User: The target is the lysozyme inhibitor LprI-like N-terminal domain-containing protein from Hydrogenophaga.

Target sequence: MRRLAALLCLSLVVTASAAQAPDDLPKDCAKAETQRQLTACAYRDFEHAQAAYAAVFRDLAAGLDTARRTLLRTAQKDWLEYRTSTCEFEASAVRGGSAEPMVRLQCQTRVTRERTNELRRQLNCPEGDLSCLRPVRP

Starting minibinder: MKKMTYKERYEKAKKQGYEAVDELKEALGENGTEEDKDFVADLKFFLDLKFGDPYEAYIDFVKSN

Backbone model:
């Protein structure tokens, strides 16, 4: 009961935010010219990557028992901290420049896409791969 | 009333999301089932994913430029 109400509230919040475009977003990001436009486009690309990640995480978690979901959540919490730290390191190459936020977002997008692919492999494991964490049979 | 800016709408959504999670945690208390606690933890993680560091970095950039 509480899960359904919370899912509805969270879904509305996430959906509304995803439907909103950042300020300075150009019509066509291939034609972005200013640093503000380029950074807005990088943020949009990150939002798309994050949505794809969230979908895969949700699908994977839905097939796991509570113990396995706890392990997955712990790994992904650590991964989120890794994404922050590794992209802070990469963006330090342009520290102090106007492109720093864009470079950071591009790094976060790449790392997020890489993790999404790793999780997707768990969902779509080849037959016979014993390392798969697909749903435990009851 | 004046329409909310993109930043104001985003901040409102963030606030509402975290308040909802906090309300669920309070309703569960320490005696909630492991399934309920697990579900609330997933919601918290999705909020941290959505409204975490990348959002803050972008908003700081917009304020500064």
């Amino acid at each position: 009961m509480r899960r359904l109400a919370a899912l509805l509230c969270l879904s509305l919040v996430v959906t509304a935010s995803a439907a909103q475009a950042p300020d300075d977003l150009p019509k066509d990001c291939a034609k972005a010219e200013t640093q503000r436009q380029l950074t807005a486009c990088a943020y949009r690309d990150f939002e798309h990557a994050q949505a794809a990640y969230a979908a895969v995480f949700r699908d994977l978690a839905a097939g796991l028992d509570t113990a396995r979901r706890t392990l997955l959540r712990t790994a992904q919490k650590d991964w989120l901290e890794y994404r922050t730290s590794t992209c802070e390191f990469e963006a330090s190459a342009v520290r102090g420049g106007s492109a720093e936020p864009m470079v950071r977002l591009q790094c976060q997008t790449r790392v997020t896409r890489e993790r999404t692919n790793e999780l997707r492999r768990q969902l779509n494991c080849p037959e016979g791969d014993l390392s798969c964490l697909r749903p435990v049979r009851p | 009333m004046k329409k909310m800016t993109y930043k104001e709408r985003y901040e409102k959504a963030k606030k509402q999301g975290y308040e909802a999670v906090d309300e669920l945690k309070e309703a569960l208390g320490e005696n909630g089932t492991e399934e309920d606690k697990d579900f609330v933890a997933d919601l918290k993680f999705f909020l941290d994913l959505k409204f975490g560091d990348p959002y803050e970095a972008y908003i700081d950039f917009v304020k500064s430029n």

Reply: All structures and binding changes here are computed predictions, not measurements.

User: What happens on changing the binder's phenylalanine 46 to leucine and lysine 50 to aspartate?

Reply: The modelled interaction gets stronger, and both replacements carry forward. In the binder's second helix, Leu46 covers the same target residues as the larger ring: Ala54, Phe57 and Arg58. Binder position 50 only grazes the target either way, while the salt bridge to target Arg69 passes from binder Asp38 to Asp42. Leucine may fit more comfortably, but neither replacement can be credited alone.

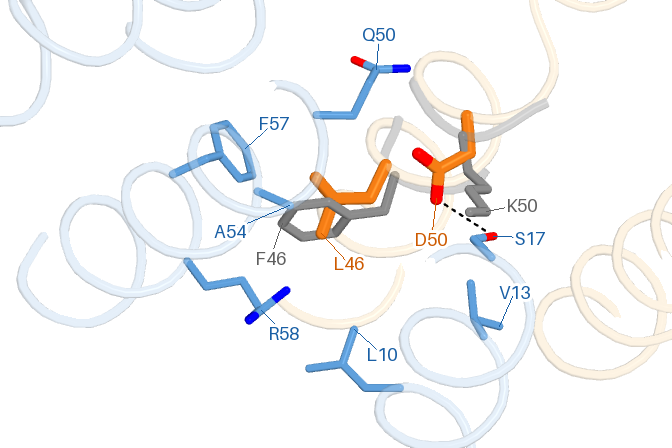
Phenylalanine 46 to leucine and lysine 50 to aspartate, with old side chains gray, new ones orange, and target residues including Gln50, Phe57 and Arg58 blue. Dashes in these pictures mark polar contacts in a single prediction; the description keeps to bonds found in a majority of the models.

User: What about tyrosine 6 to isoleucine, in the first helix?

Reply: This is predicted to be harmful and is dropped. Binder Tyr6 lies against target Gln20, Ala21, Pro22 and Tyr43, hydrogen-bonding to the last. Isoleucine lacks the ring and hydroxyl, which may explain the loss, though its placement is too uncertain to describe.

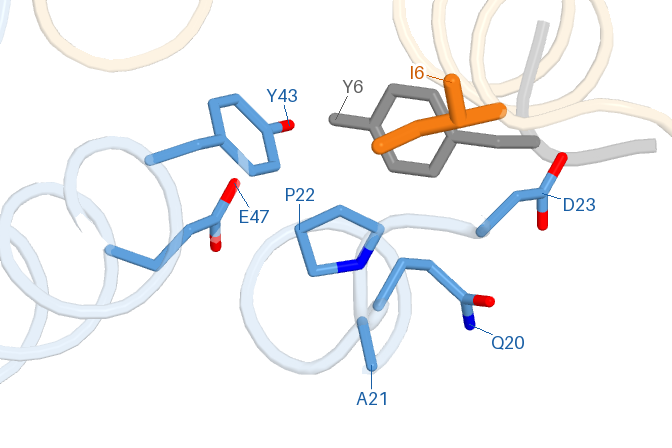
Tyrosine 6 to isoleucine, with target Gln20, Pro22 and Tyr43.

User: And aspartate 50 to lysine with asparagine 65 to glutamine?

Reply: The pair is predicted to bind better, giving the best design so far. The binder's restored Lys50 meets target Ser17 and Ala18 and forms a salt bridge with Glu47, which aspartate cannot do. At the binder's tail, the longer Gln65 rests on target Arg36, which asparagine only brushes. Either could account for the gain.

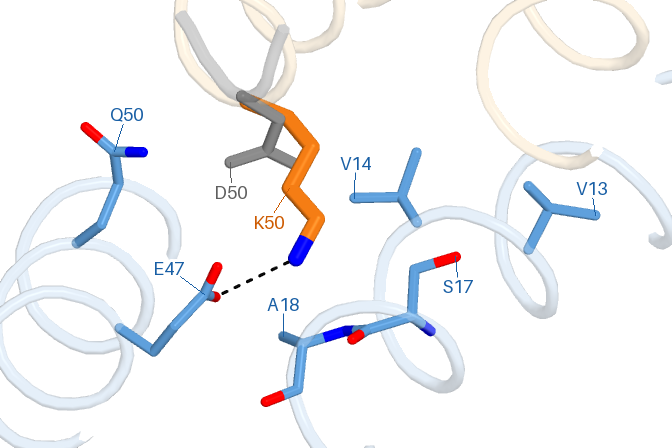
Aspartate 50 to lysine, with target Ser17, Ala18 and Glu47.

User: How does proline 54 to alanine fare?

Reply: It is predicted to be helpful and is kept. In the binder's third helix, Ala54 retains proline's contact with target Phe46 but loses Gln108. The contacts don't explain the gain, although alanine may let the helix settle more freely.

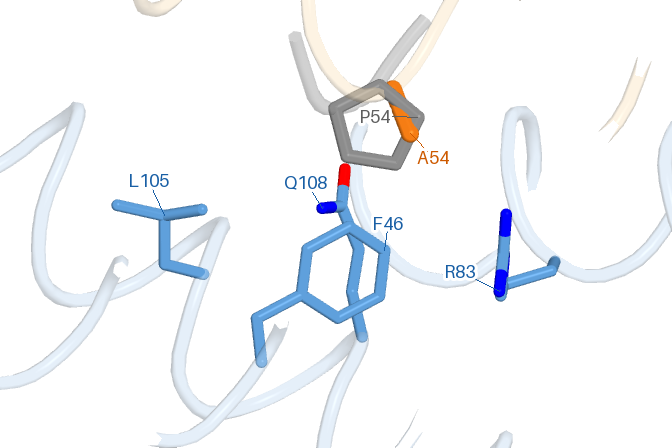
Proline 54 to alanine, with target Phe46 and Gln108.

User: What about phenylalanine 39 to alanine with alanine 57 to isoleucine?

Reply: The modelled interaction strengthens, so both stay. Binder Ala57 hardly reaches target Arg104, whereas Ile57 nestles against Pro101, Arg104 and Leu105. Binder position 39 has little contact before or after. Elsewhere, binder Asp53 gains a hydrogen bond to target Gln108, while salt bridges to target Arg3 and Arg73 disappear. Added hydrophobic packing is a plausible cause, though this step doesn't isolate it.

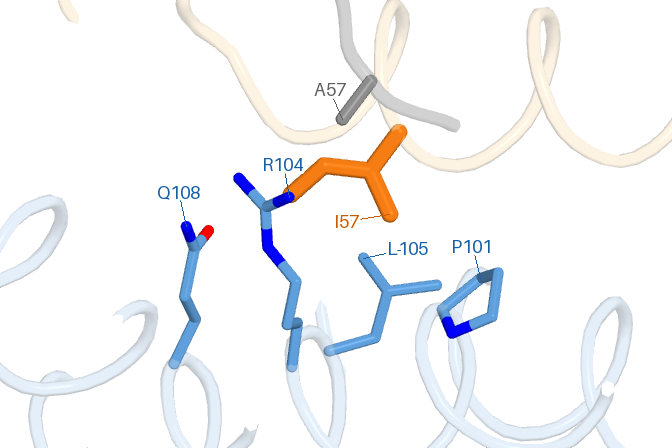
Alanine 57 to isoleucine, with target Pro101, Arg104 and Leu105.

User: And leucine 47 to arginine with valine 62 to leucine?

Reply: This variant is predicted to bind better and becomes the best design so far. Binder position 47 has no lasting target contact either way, and Leu62, like valine, merely skims target Asp24. The contacts leave the improvement unexplained.

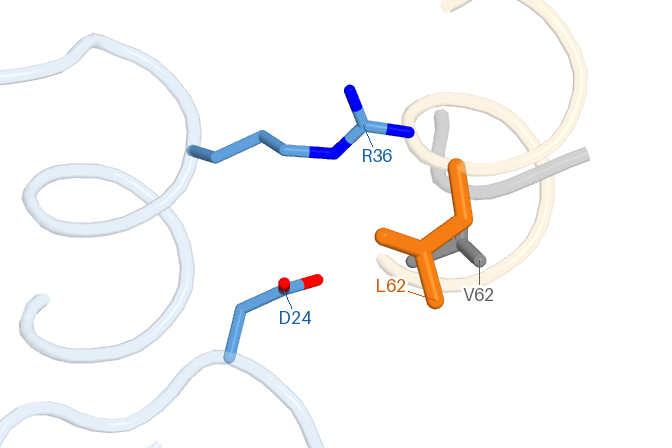
Valine 62 to leucine, with target Asp24 and Arg36.

User: What does leucine 28 to valine do?

Reply: It is predicted to be harmless, but brings no gain and is not kept. Neither side chain engages the target from this spot in the binder's first helix.

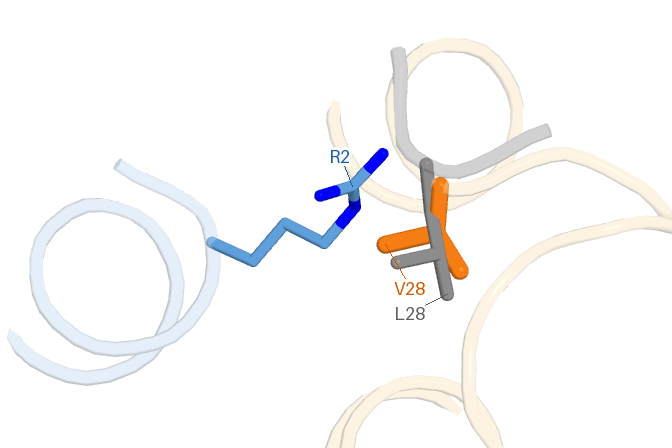
Leucine 28 to valine, with target Arg2.

User: What if leucine 28 to valine comes with tyrosine 10 to phenylalanine?

Reply: Predicted binding is about the same, so neither is adopted. Binder Val28 again makes no stable contact, and either ring at position 10 only grazes target Tyr43, suggesting that this binder hydroxyl matters little.

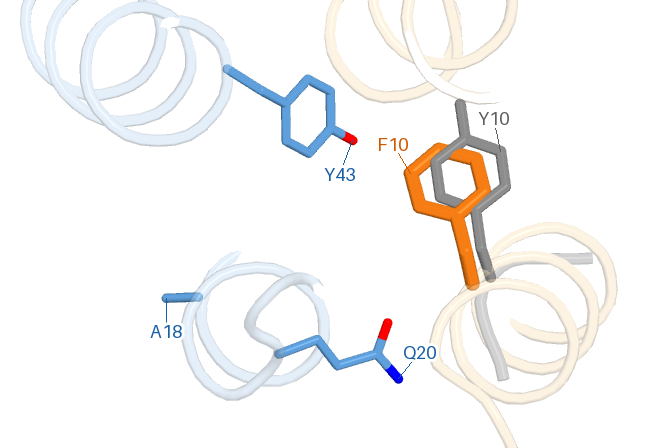
Tyrosine 10 to phenylalanine, with target Ala18, Gln20 and Tyr43.

User: How about arginine 47 to isoleucine with isoleucine 59 to alanine?

Reply: The modelled interaction gets much weaker, and both are discarded. Binder Ile47 picks up a faint contact with target Val14, while position 59 stays out of the interface, so the contacts don't explain the drop. Shrinking Ile59 might loosen the binder's own fold.

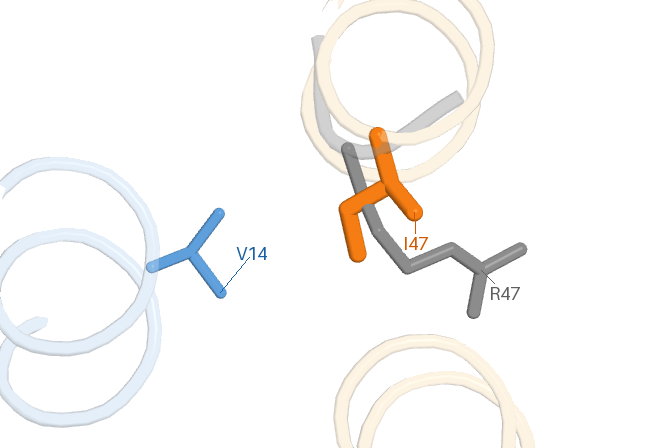
Arginine 47 to isoleucine, with target Val14.

User: And aspartate 36 to glutamate?

Reply: The modelled interaction is essentially unchanged, and aspartate stays. The replacement preserves the charge, and in the best design so far this second-helix position has no consistent target partner with either side chain.

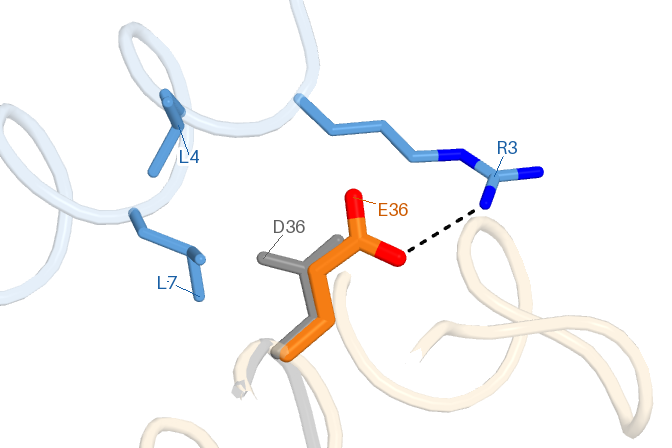
Aspartate 36 to glutamate, with target Arg3, Leu4 and Leu7.

User: What comes of arginine 9 to isoleucine with aspartate 38 to asparagine?

Reply: This step is predicted to be very harmful and is rejected. Binder Arg9 lies against and hydrogen-bonds to target Gln20, and isoleucine loses both contacts. Binder Asn38 gives up a negative charge near the target's arginines, yet keeps contact with Thr66 and Arg69 and adds a hydrogen bond to Arg73. The binder also shifts, taking its Tyr6 off target Pro22 and Tyr43. Losing Arg9 may unseat the first helix, but the charge at 38 could matter too.

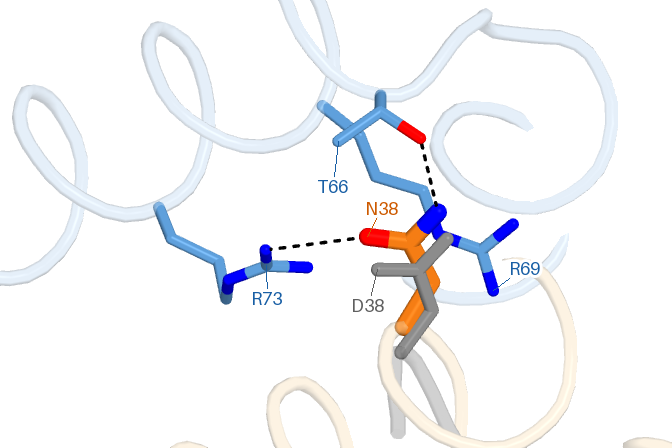
Aspartate 38 to asparagine, with target Thr66, Arg69 and Arg73.

User: What about methionine 4 to leucine?

Reply: It is predicted to be neutral and is left out. Neither residue in this binder loop holds a contact with the target.

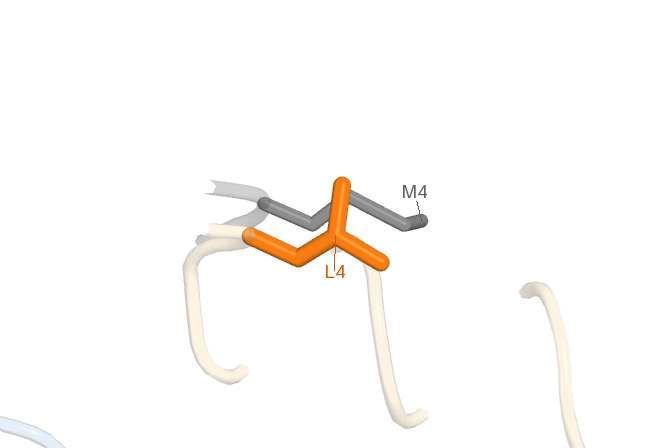
Methionine 4 to leucine, with no target residue near enough to draw.

User: And alanine 27 to phenylalanine with tyrosine 55 to arginine?

Reply: The design is predicted to bind worse, so neither carries forward. Binder Phe27 newly reaches target Arg2. Where binder Tyr55 only brushes target Tyr43, Arg55 hydrogen-bonds to it and pairs with target Glu47. However, binder Lys50 loses its own bridge to Glu47, and Phe61 leaves target Gln35. The arginine may be competing for an acid that already has a partner.

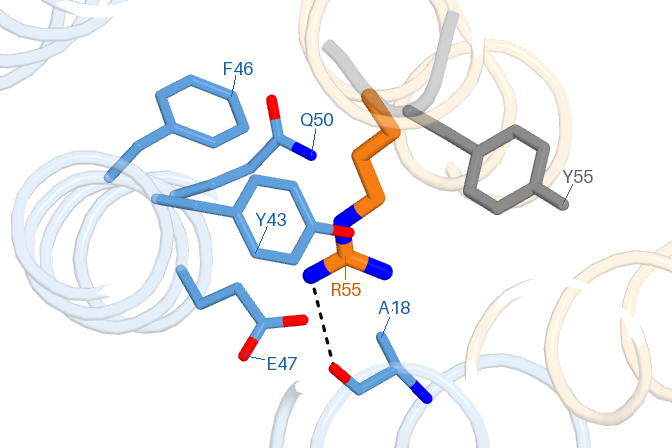
Tyrosine 55 to arginine, with target Ala18, Tyr43 and Glu47.

User: How does tyrosine 6 to histidine fare?

Reply: Predicted binding is far worse, and tyrosine stays. Binder His6 still contacts target Ala21, Pro22 and Tyr43, even adding hydrogen bonds to Ala21 and Asp23, but it loses Gln20. The contacts hardly explain so large a drop; perhaps the smaller, more polar ring covers this patch less well.

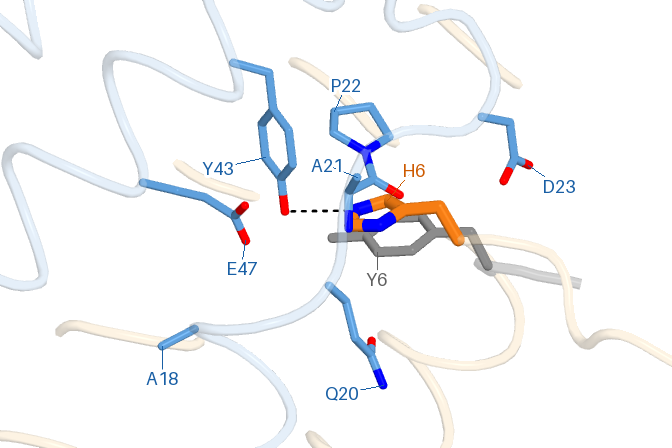
Tyrosine 6 to histidine, with target Gln20, Ala21, Pro22 and Tyr43.

User: What about arginine 9 to asparagine with alanine 20 to glycine?

Reply: The modelled interaction weakens sharply, and both are dropped. Binder Asn9 loses arginine's hold on target Gln20, and the binder moves, pulling its Tyr6 and Tyr58 off target Pro22. This echoes the earlier loss of Arg9. Binder position 20 has no persistent target contact either way, but glycine could also destabilize the first helix.

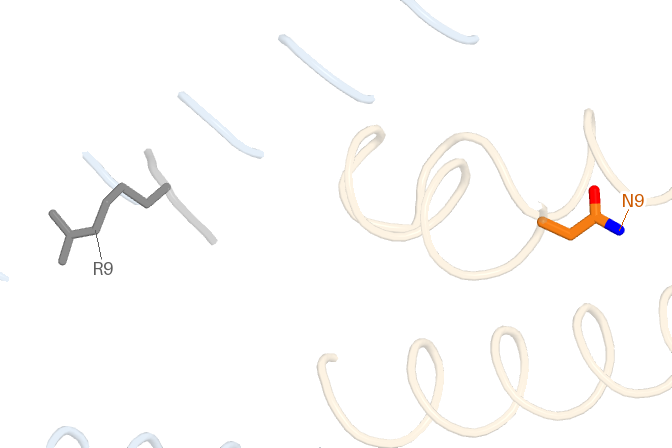
Arginine 9 to asparagine, with the old binder overlaid on the new pose and no target residue close enough to draw.

User: And aspartate 42 to tryptophan with lysine 50 to threonine?

Reply: Together they are predicted to be very harmful, so the best design so far stands. Binder Trp42 lies against target Phe57, Ala61 and Arg69, but forfeits aspartate's salt bridges to Arg69 and Arg73. Binder Thr50 loses the bridge to target Glu47. Extra bulk apparently cannot replace these charge pairs, though each replacement's share is unknown.

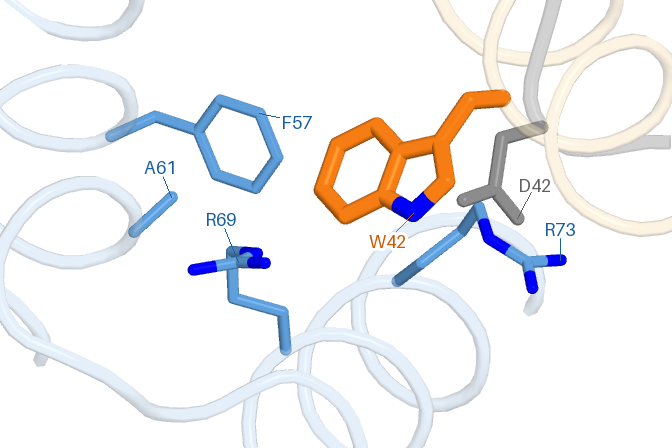
Aspartate 42 to tryptophan, with the old binder overlaid on the new pose beside target Phe57, Ala61, Arg69 and Arg73.

User: Which design is best overall?

Reply: It combines Ala39, Leu46, Arg47, Ala54, Ile57, Leu62 and Gln65, with the original Lys50 restored. It is predicted to bind far better than the start, with a confidently modelled interface.

Final sequence: MKKMTYKERYEKAKKQGYEAVDELKEALGENGTEEDKDAVADLKFLRDLKFGDAYEIYIDFLKSQ

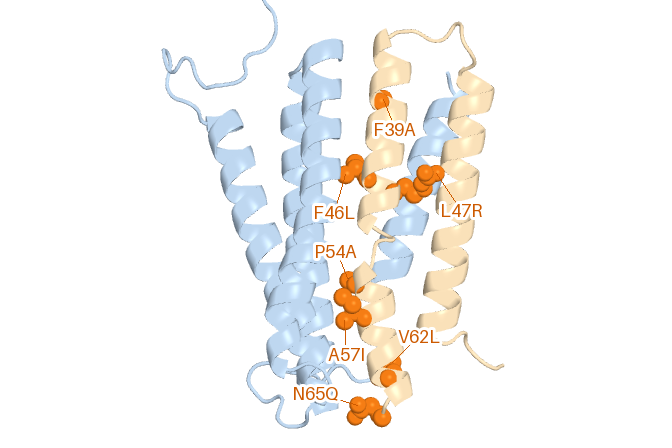
The final complex, with the target pale blue, the binder pale orange and side chains that differ from the start as orange spheres.

User: What does this target want from a binder?

Reply: In the binder's first helix, the predictions favor tyrosine at 6, against target Pro22 and Tyr43, and probably arginine at 9, reaching target Gln20.

In the second helix, they favor hydrophobic residues flanked by complementary charges. Binder Phe45, Leu46 and Leu49 cover the target surface around Tyr53, Phe57 and Leu80. The binder's acidic Asp38 and Asp42 face target Thr66, Arg69 and Arg73, while its Lys50 pairs with target Glu47.

In the third helix, they favor alanine over proline at 54, beside target Phe46. Larger binder side chains supply further packing: Ile57 against target Leu105, Tyr58 against target Tyr43, and Phe61 against target Pro101. Only the preferences at 6 and 54 rest on single replacements; the others are inferred from paired replacements or contacts.

The predictions argue against swapping binder Tyr6 for isoleucine or histidine, removing the charge pairs, adding a rival for target Glu47, and assuming that residues outside the interface can safely be trimmed.